A nanobody against a DsrE family protein

The starting design is a nanobody of 123 residues that rests its three CDR loops and part of its framework against a largely helical face of a DsrE family protein from Rhodospirillales. Every structure and binding outcome described here is a computational prediction, not a measurement.

Target: MMRVMGITLADRSFERAHHAFVLAAGALALGREVVLFGGGLSVAALCRDWSSLDDVGLDQMFQSRGVAGFETLRSAIFELGGEVLACEAGMKASGLTQADLCPSVRICGVTTFLERTIDAQILSL

Starting nanobody: EVQLVESGGGLVQPGGSLRLSCAASGFTLSDYASSWVRQAPGKGLEWIGVILVSGMPFYNPSLKSLVTISRDNSKNTLYLQMNSLRAEDTATYYCARGRGNKGGKYRNGNKIWGQGTTVTVSS

This is the structural model for those sequences.
């Protein structure tokens, strides 16, 4: 059984979130299980409306040059069965609720991420 | 019985083209994201791309210009079109079904893999 990949995000950077999603989608495409945890202000990347991320204009530029867009990457993660978690503390800090998140995202504490990623390969972006 | 069966591999000269097929049985292919993956002899796995439930493909950036993934829902079959083949494209090619399903909900199902089809590019 391939190791689980645990990925954490912590800020509103579009670029960091985009790269994290590339890694997650790639791992899922290889058949690995992925747990992606949005901590702190990175919960914005897990919202239906992600326009509050820094530098979101890069998404259009990326797509014009053949790089997969933010929405395409998120769709791949969800459809390939990635587990996507939003930090409860980050949601409170951002004034957000479940209704703001993409439908398959689950709100949880950091301990849930830690329990799900025992012995996992961990990437922090 | 849930199965994926790849076919269309074989020997091809450098610069040639090849289309691989992946026939699904026991489930509806268009309800899941699916992927193509390859493994060169003695190397690790390399993902090629994914096709989403919508039919939109998403490719490994290093391979994007060389491959095309498509799905024929009436035949319950995935395809991988490869062009301008080179010796380093020699590999066993696998298709796989993701654990998730339509609607994006996490599922506790197993990934499904085919047996693989071997492509040899020889000058």
């Amino acid at each position: 059984m391939m190791r689980v990949m645990g990925i954490t995000l912590a800020d509103r950077s579009f670029e960091r979130a985009h790269h994290a999603f590339v890694l997650a989608a790639g791992a899922l495409a290889l058949g690995r299980e992925v747990v992606l945890f949005g901590g702190g202000l990175s919960v914005a990347a897990l919202c239906r409306d992600w326009s509050s991320l820094d530098d979101v204009g890069l998404d259009q530029m990326f797509q014009s040059r053949g790089v997969a867009g933010f929405e395409t990457l998120r769709s791949a993660i969800f459809e390939l069965g990635g587990e996507v978690l939003a930090c409860e503390a980050g949601m409170k800090a951002s004034g957000l609720t479940q209704a703001d998140l993409c439908p398959s995202v689950r709100i949880c504490g950091v301990t849930t991420f830690l329990e799900r990623t025992i012995d996992a390969q961990i990437l922090s972006l | 019985e849930v199965q994926l069966v790849e076919s269309g591999g074989g020997l091809v000269q450098p610069g040639g083209s090849l289309r691989l097929s992946c026939a699904a049985s026991g489930f509806t292919l268009s309800d899941y994201a699916s992927s193509w993956v390859r493994q060169a002899p003695g190397k690790g796995l390399e993902w090629i791309g994914v096709i989403l439930v919508s039919g939109m493909p998403f490719y490994n950036p290093s391979l994007k210009s060389l491959v095309t993934i498509s799905r024929d829902n009436s035949k319950n079959t995935l395809y991988l079109q490869m062009n301008s083949l080179r010796a380093e494209d020699t590999a066993t090619y696998y298709c796989a079904r993701g654990r998730g399903n339509k609607g994006g909900k996490y599922r506790n199902g197993n990934k499904i893999w085919g047996q693989g089809t071997t492509v040899t590019v020889s000058s």

Numbering is sequential along each chain and follows no antibody scheme. The binder's Ser35, Val37, Trp47 and Trp113 gather around target Ala29 and Leu30. Binder Ala33 and CDR2 meet a second target helix, including Thr72, Ala76, Glu79 and Leu80, while CDR3 reaches neighboring residues. Each candidate carries substitutions in the binder and is compared with the baseline, the best design so far.

The first candidate combines Ala33Val and Arg99Gly. Binder Ala33 lies against target Glu79 and Leu80, and Arg99 forms a salt bridge with target Glu33. Computed binding goes down sharply, and the nanobody has no reliable placement. Crowding and the loss of the charge pair are both possible causes.

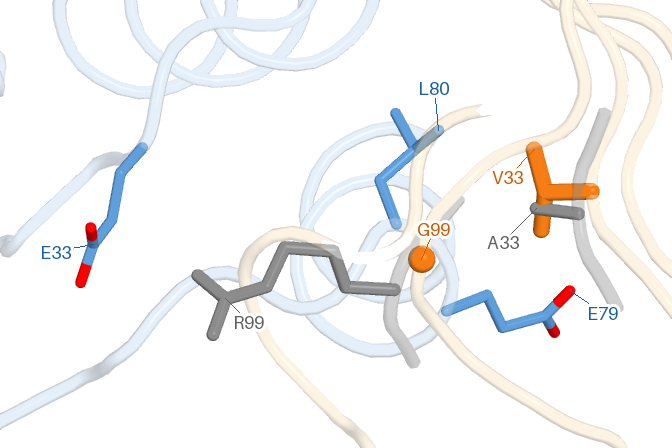
Ala33Val and Arg99Gly, with old side chains in gray, new ones in orange, and target Glu33, Glu79 and Leu80 in blue. These views use one predicted model apiece and draw its polar contacts as dashes; the description keeps to bonds found in a majority of the models.

Ala33Lys and Arg99Leu revisit those positions alongside Leu52Asn, which replaces a leucine touching target Ser75, Ala76 and Glu79. The set is predicted to destabilize the complex greatly. With no dependable structure, the effects of added bulk, lost charge and lost nonpolar surface cannot be separated.

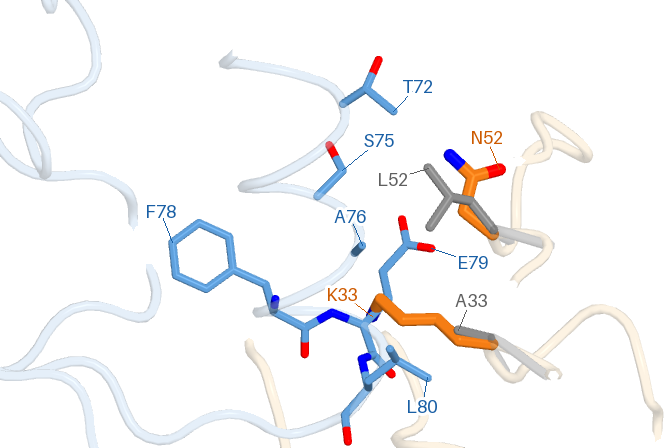
Leu52Asn and Ala33Lys, laid onto the earlier design's pose, near target Ser75, Ala76, Glu79 and Leu80.

Phe58Asp and Tyr106Leu replace two aromatic residues, the first touching target Ala25, Ala68, Thr72 and Leu73, the second target Gly81 and Glu83. The pair is computed to be highly unfavorable, and the binding mode becomes uncertain. A carboxylate probably suits the mostly nonpolar patch poorly, though losing the tyrosine may also matter.

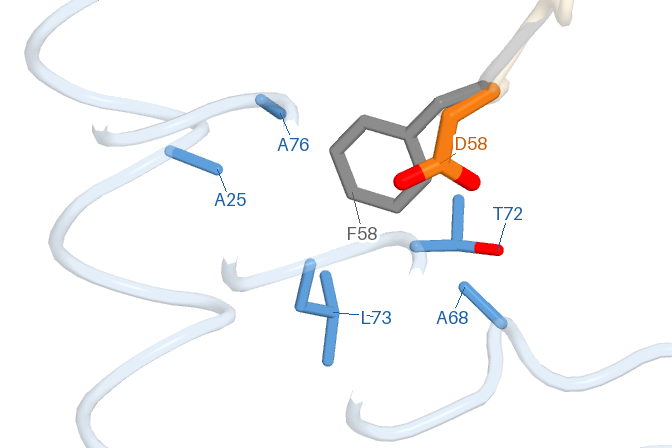
Phe58Asp, laid onto the earlier design's pose, near target Ala25, Ala68, Thr72 and Leu73.

Ala33Phe changes the alanine beside target Glu79 and Leu80, while Lys105Asn changes a CDR3 residue with no lasting contact. This candidate is predicted to weaken binding severely. No trustworthy pose emerges, but position 33 is the likelier cause, since a ring needs far more room than a methyl group.

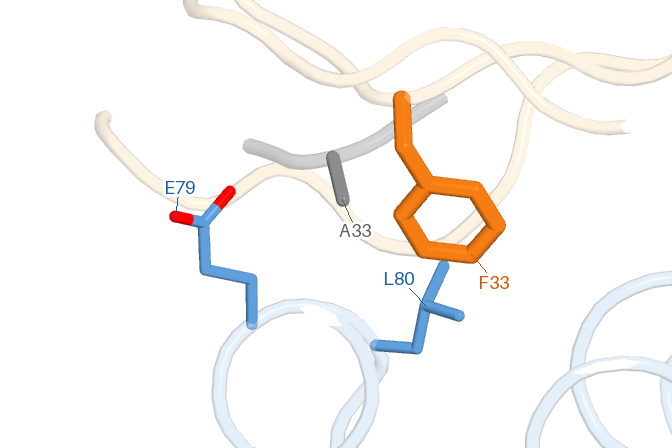
Ala33Phe beside target Glu79 and Leu80.

Val53Thr and Phe58Ile both fall in CDR2. The valine touches target Glu79 and hydrogen-bonds to it through the binder backbone, and the phenylalanine covers the patch around target Leu73. Computed binding goes up, and both substitutions enter the baseline. Thr53 keeps the valine's contacts and adds a side-chain hydrogen bond to Glu79, while Ile58 covers a smaller area, target Thr72 and Leu73. Threonine plausibly helps by offering a hydroxyl in a valine-like shape, although neither change is tested alone.

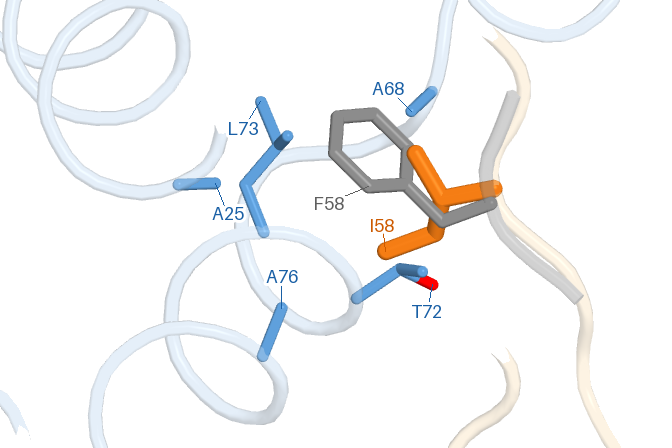
Phe58Ile with target Ala25, Ala68, Thr72, Leu73 and Ala76.

Next come Ala33Leu, Val50Asn and Arg99Asn. The alanine still meets target Glu79 and Leu80, the valine touches Leu80, and the arginine pairs with target Glu33 while making a backbone hydrogen bond with Leu80. Computed binding falls steeply, leaving no well-defined complex. All three changes border target Leu80, and any could disturb the fit there.

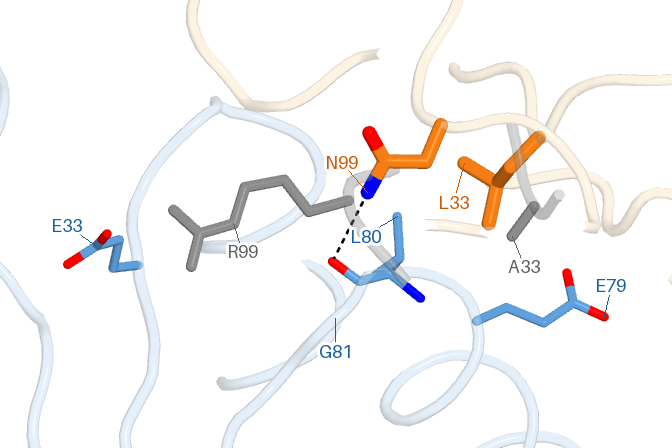
Ala33Leu and Arg99Asn with target Glu33, Glu79, Leu80 and Gly81.

Ala33His, Ile58Leu and Lys102Gly alter that same alanine, the isoleucine on target Thr72 and Leu73, and a lysine without a steady partner. Together they are predicted to destabilize the complex strongly, and its geometry is unresolved. Larger residues of quite different chemistry at binder position 33 have now shared this result, which suggests a limit on size.

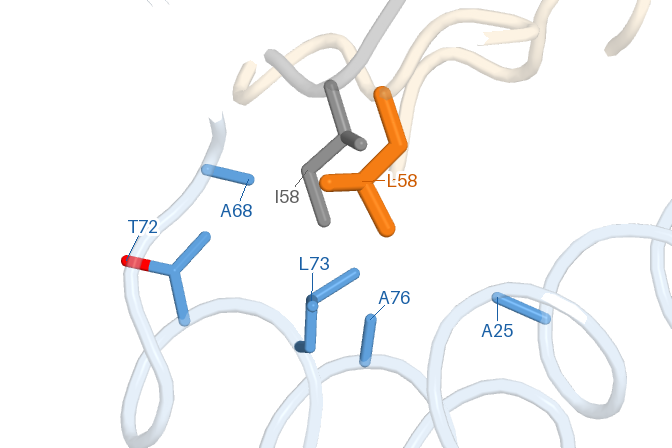
Ile58Leu near target Thr72, Leu73 and Ala76.

Val50Ile and Gly98Met enlarge a valine touching target Leu80 and a CDR3 glycine that only grazes target Glu79 and Leu80. The pair is predicted to strengthen binding and is carried forward. Ile50 reaches target Ala25, Ala29 and Leu80, and Met98 also meets Ala29 and Leu80, so the gain may come from filling nonpolar space between the helices. Elsewhere, binder Ile58 and Pro61 gain contact with target Ala76 and Val22, respectively, while binder Ala33, Leu52 and Lys64 lose their respective links to target Glu79, Ser75 and Gly66.

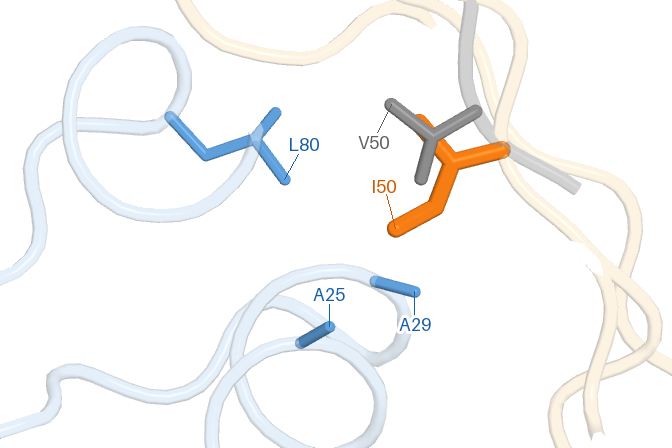
Val50Ile with target Ala25, Ala29 and Leu80.

Ile50Val, Met98Phe and Arg107Phe change both of the new residues on target Ala29 and Leu80, plus an arginine with no persistent contact. The combination is computed to be favorable and becomes the baseline. Val50 and Phe98 both retain Ala29 and Leu80, and the ring extends to target Leu28. Binder Phe107 and Ala33 now touch target Glu79, and binder Asn101 gains hydrogen bonds to the backbone of target Phe78 and to target Ser104. The rings may seat CDR3 more closely, though the share of each substitution is unknown.

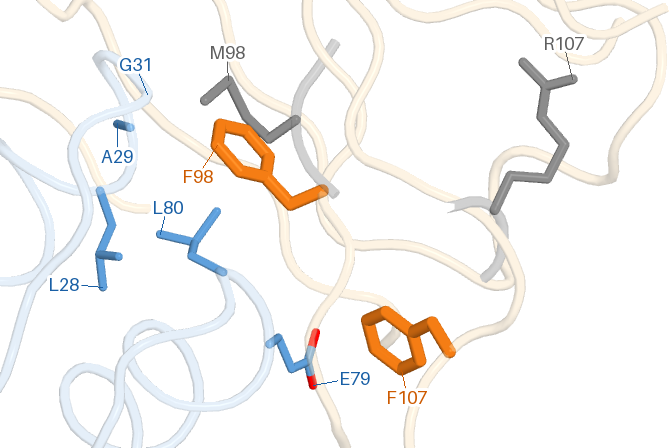
Met98Phe and Arg107Phe with target Leu28, Ala29, Glu79 and Leu80.

Another candidate carries Met56Asp, Asn110Arg and Lys111Ile. The methionine brushes target Thr72, the asparagine has no regular partner, and the lysine lies against target Gly31 and hydrogen-bonds to its backbone. Computed binding goes down substantially. Ile111 keeps the contact but not the hydrogen bond, and Asp56 and Arg110 gain nothing. Binder Asn101 also loses its hydrogen bonds to target Phe78, Glu79 and Ser104, suggesting that CDR3 shifts.

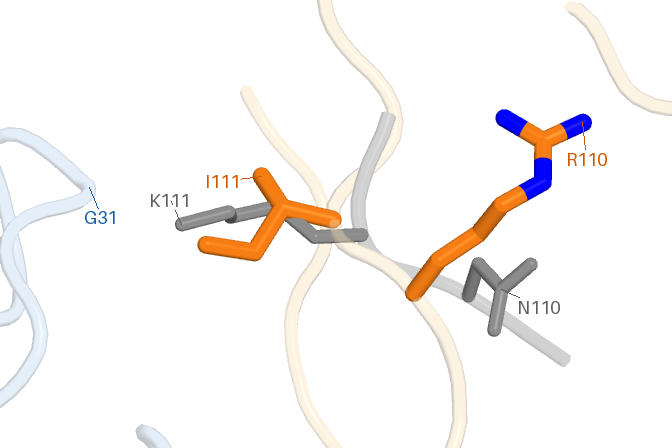
Lys111Ile and Asn110Arg with target Gly31.

Val50Tyr, Leu52Phe and Thr53Ser rework CDR2, where the valine meets target Ala29 and Leu80, the leucine target Ala76 and Glu79, and the threonine that same glutamate. They are predicted to weaken binding greatly, and the nanobody cannot be placed with confidence. Two aromatic rings may be too much for a surface already close to the helices.

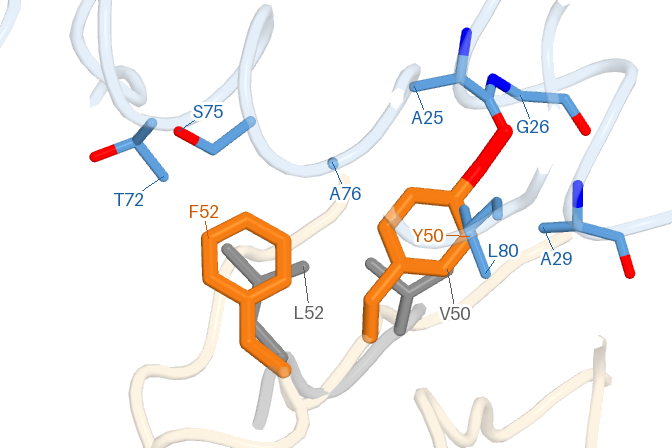
Leu52Phe and Val50Tyr near target Ala29, Ala76 and Leu80.

Met56Asp and Asn110Arg then appear by themselves, replacing the light touch on target Thr72 and the unengaged asparagine. The result is computed to be very unfavorable. Neither residue gains a contact. Binder Ile58 picks up target Ala68 and binder Tyr106 picks up target Phe78 and Glu79, but the binder's Asn101 hydrogen bonds vanish again. The pair therefore does harm even with Lys111 intact, perhaps indirectly, since its own contacts do not explain the loss.

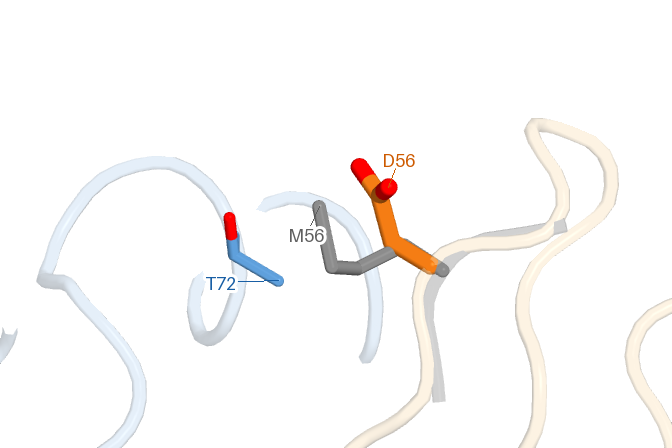
Met56Asp beside target Thr72.

Thr53Ser, Gly100His and Phe107Leu change the threonine and phenylalanine on target Glu79 and a glycine that skims target Phe78 through Gly81. Computed binding drops markedly. Ser53 keeps its hydrogen bonds but loses its packing, Leu107 finds no stable contact, and His100 only grazes Glu79. Binder Asn101 releases target Glu79 and Ser104. Thinner cover over the glutamate and added bulk within the loop could both contribute.

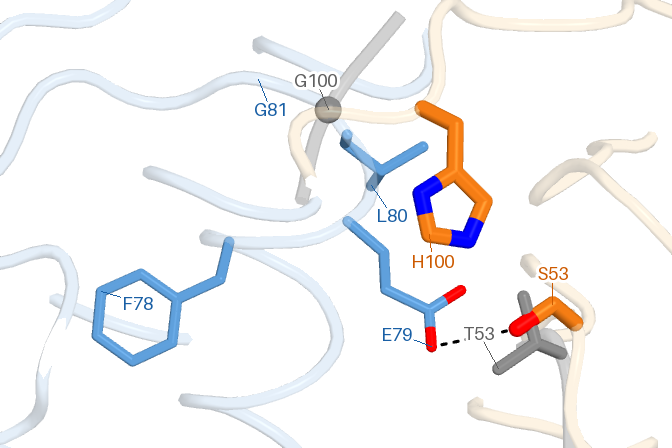
Thr53Ser and Gly100His with target Phe78, Glu79, Leu80 and Gly81.

Ser35Val and Tyr106Asn replace a serine hydrogen-bonded to the backbone of target Ala29 and a tyrosine in faint contact with target Ser104. The pair is predicted to destabilize the complex considerably. Val35 touches Ala29 but has no hydroxyl to offer, and Asn106 merely brushes target Phe78. Binder Phe98 loses target Leu28, and binder Asn101 loses its backbone bonds. The serine may help position this part of the interface, though its effect is not isolated.

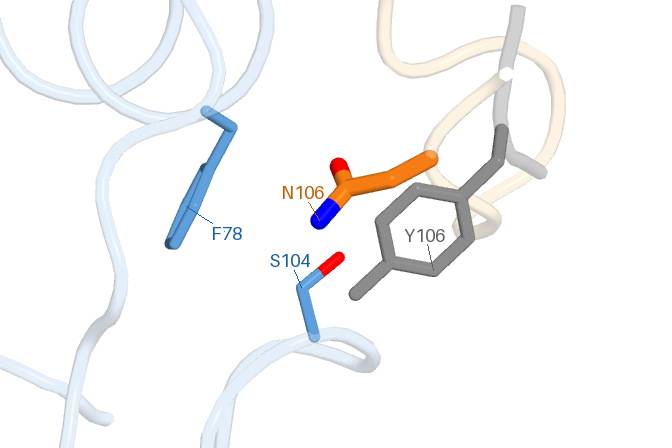
Tyr106Asn with target Phe78 and Ser104.

Ile58Leu and Lys102Asp alter the isoleucine on target Thr72 and Leu73 and a lysine just reaching target Glu79. Computed binding goes down by a wide margin. Leu58 keeps only Thr72, and Asp102 grazes target Ser104. Binder Asn101 and Phe107 both let go of Glu79, with Asn101 gaining target Gly81 and Gly82. Repulsion between the aspartate and Glu79 may displace the loop, and leucine's different branching may fit less well.

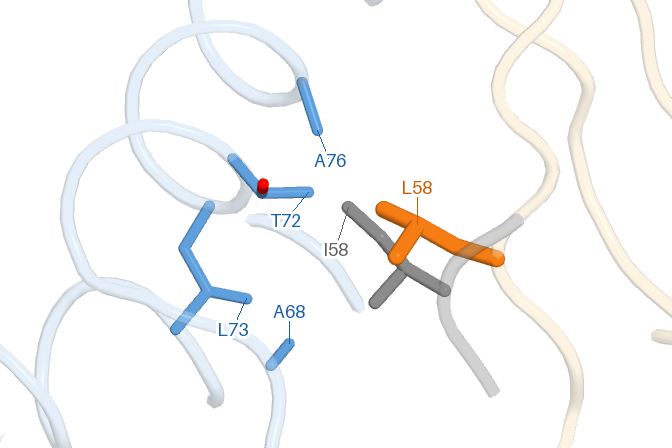
Ile58Leu with target Ala68, Thr72, Leu73 and Ala76.

The best design overall is the ninth candidate, which differs from the start by Val53Thr, Phe58Ile, Gly98Phe and Arg107Phe. Its computed binding is far better than that of the starting design, and its interface is predicted with confidence.

Final nanobody: EVQLVESGGGLVQPGGSLRLSCAASGFTLSDYASSWVRQAPGKGLEWIGVILTSGMPIYNPSLKSLVTISRDNSKNTLYLQMNSLRAEDTATYYCARFRGNKGGKYFNGNKIWGQGTTVTVSS

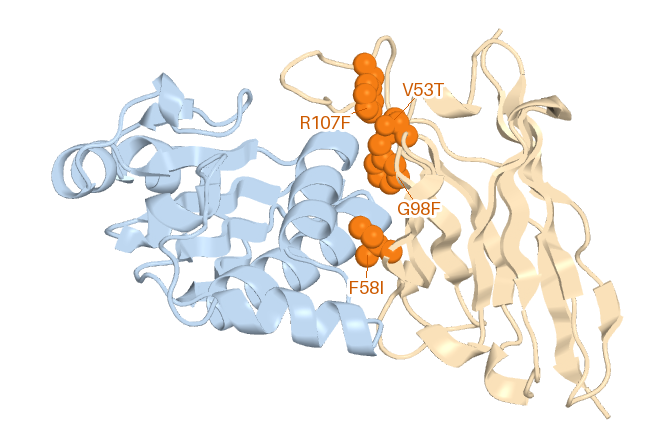
The whole final complex, with the target in pale blue, the binder in pale orange, and side chains that differ from the start as orange spheres.

The predictions favor a binder that covers the target's nonpolar helical surface and secures it with hydrogen bonds. Binder Val37, Trp47 and Trp113 surround target Leu30, while a modest aliphatic residue at position 50 and a large hydrophobic one at 98 span target Ala29 and Leu80. Isoleucine at 58 suits target Thr72 and Leu73. Target Glu79 is best served by both packing and hydrogen bonding, supplied by binder Leu52, Thr53 and Phe107. Binder Ser35, Lys64, Asn101 and Lys111 bond to the target backbone, and loss of the Asn101 bonds repeatedly accompanies weaker predicted binding.

The predictions also favor keeping binder Ala33 and Gly100 small. They argue against aromatic rings at 50 and 52, aspartate at 58 or 102, removing the hydroxyl at 35, and pairing Met56Asp with Asn110Arg. Because every candidate changes several residues, each preference for a single position remains an inference.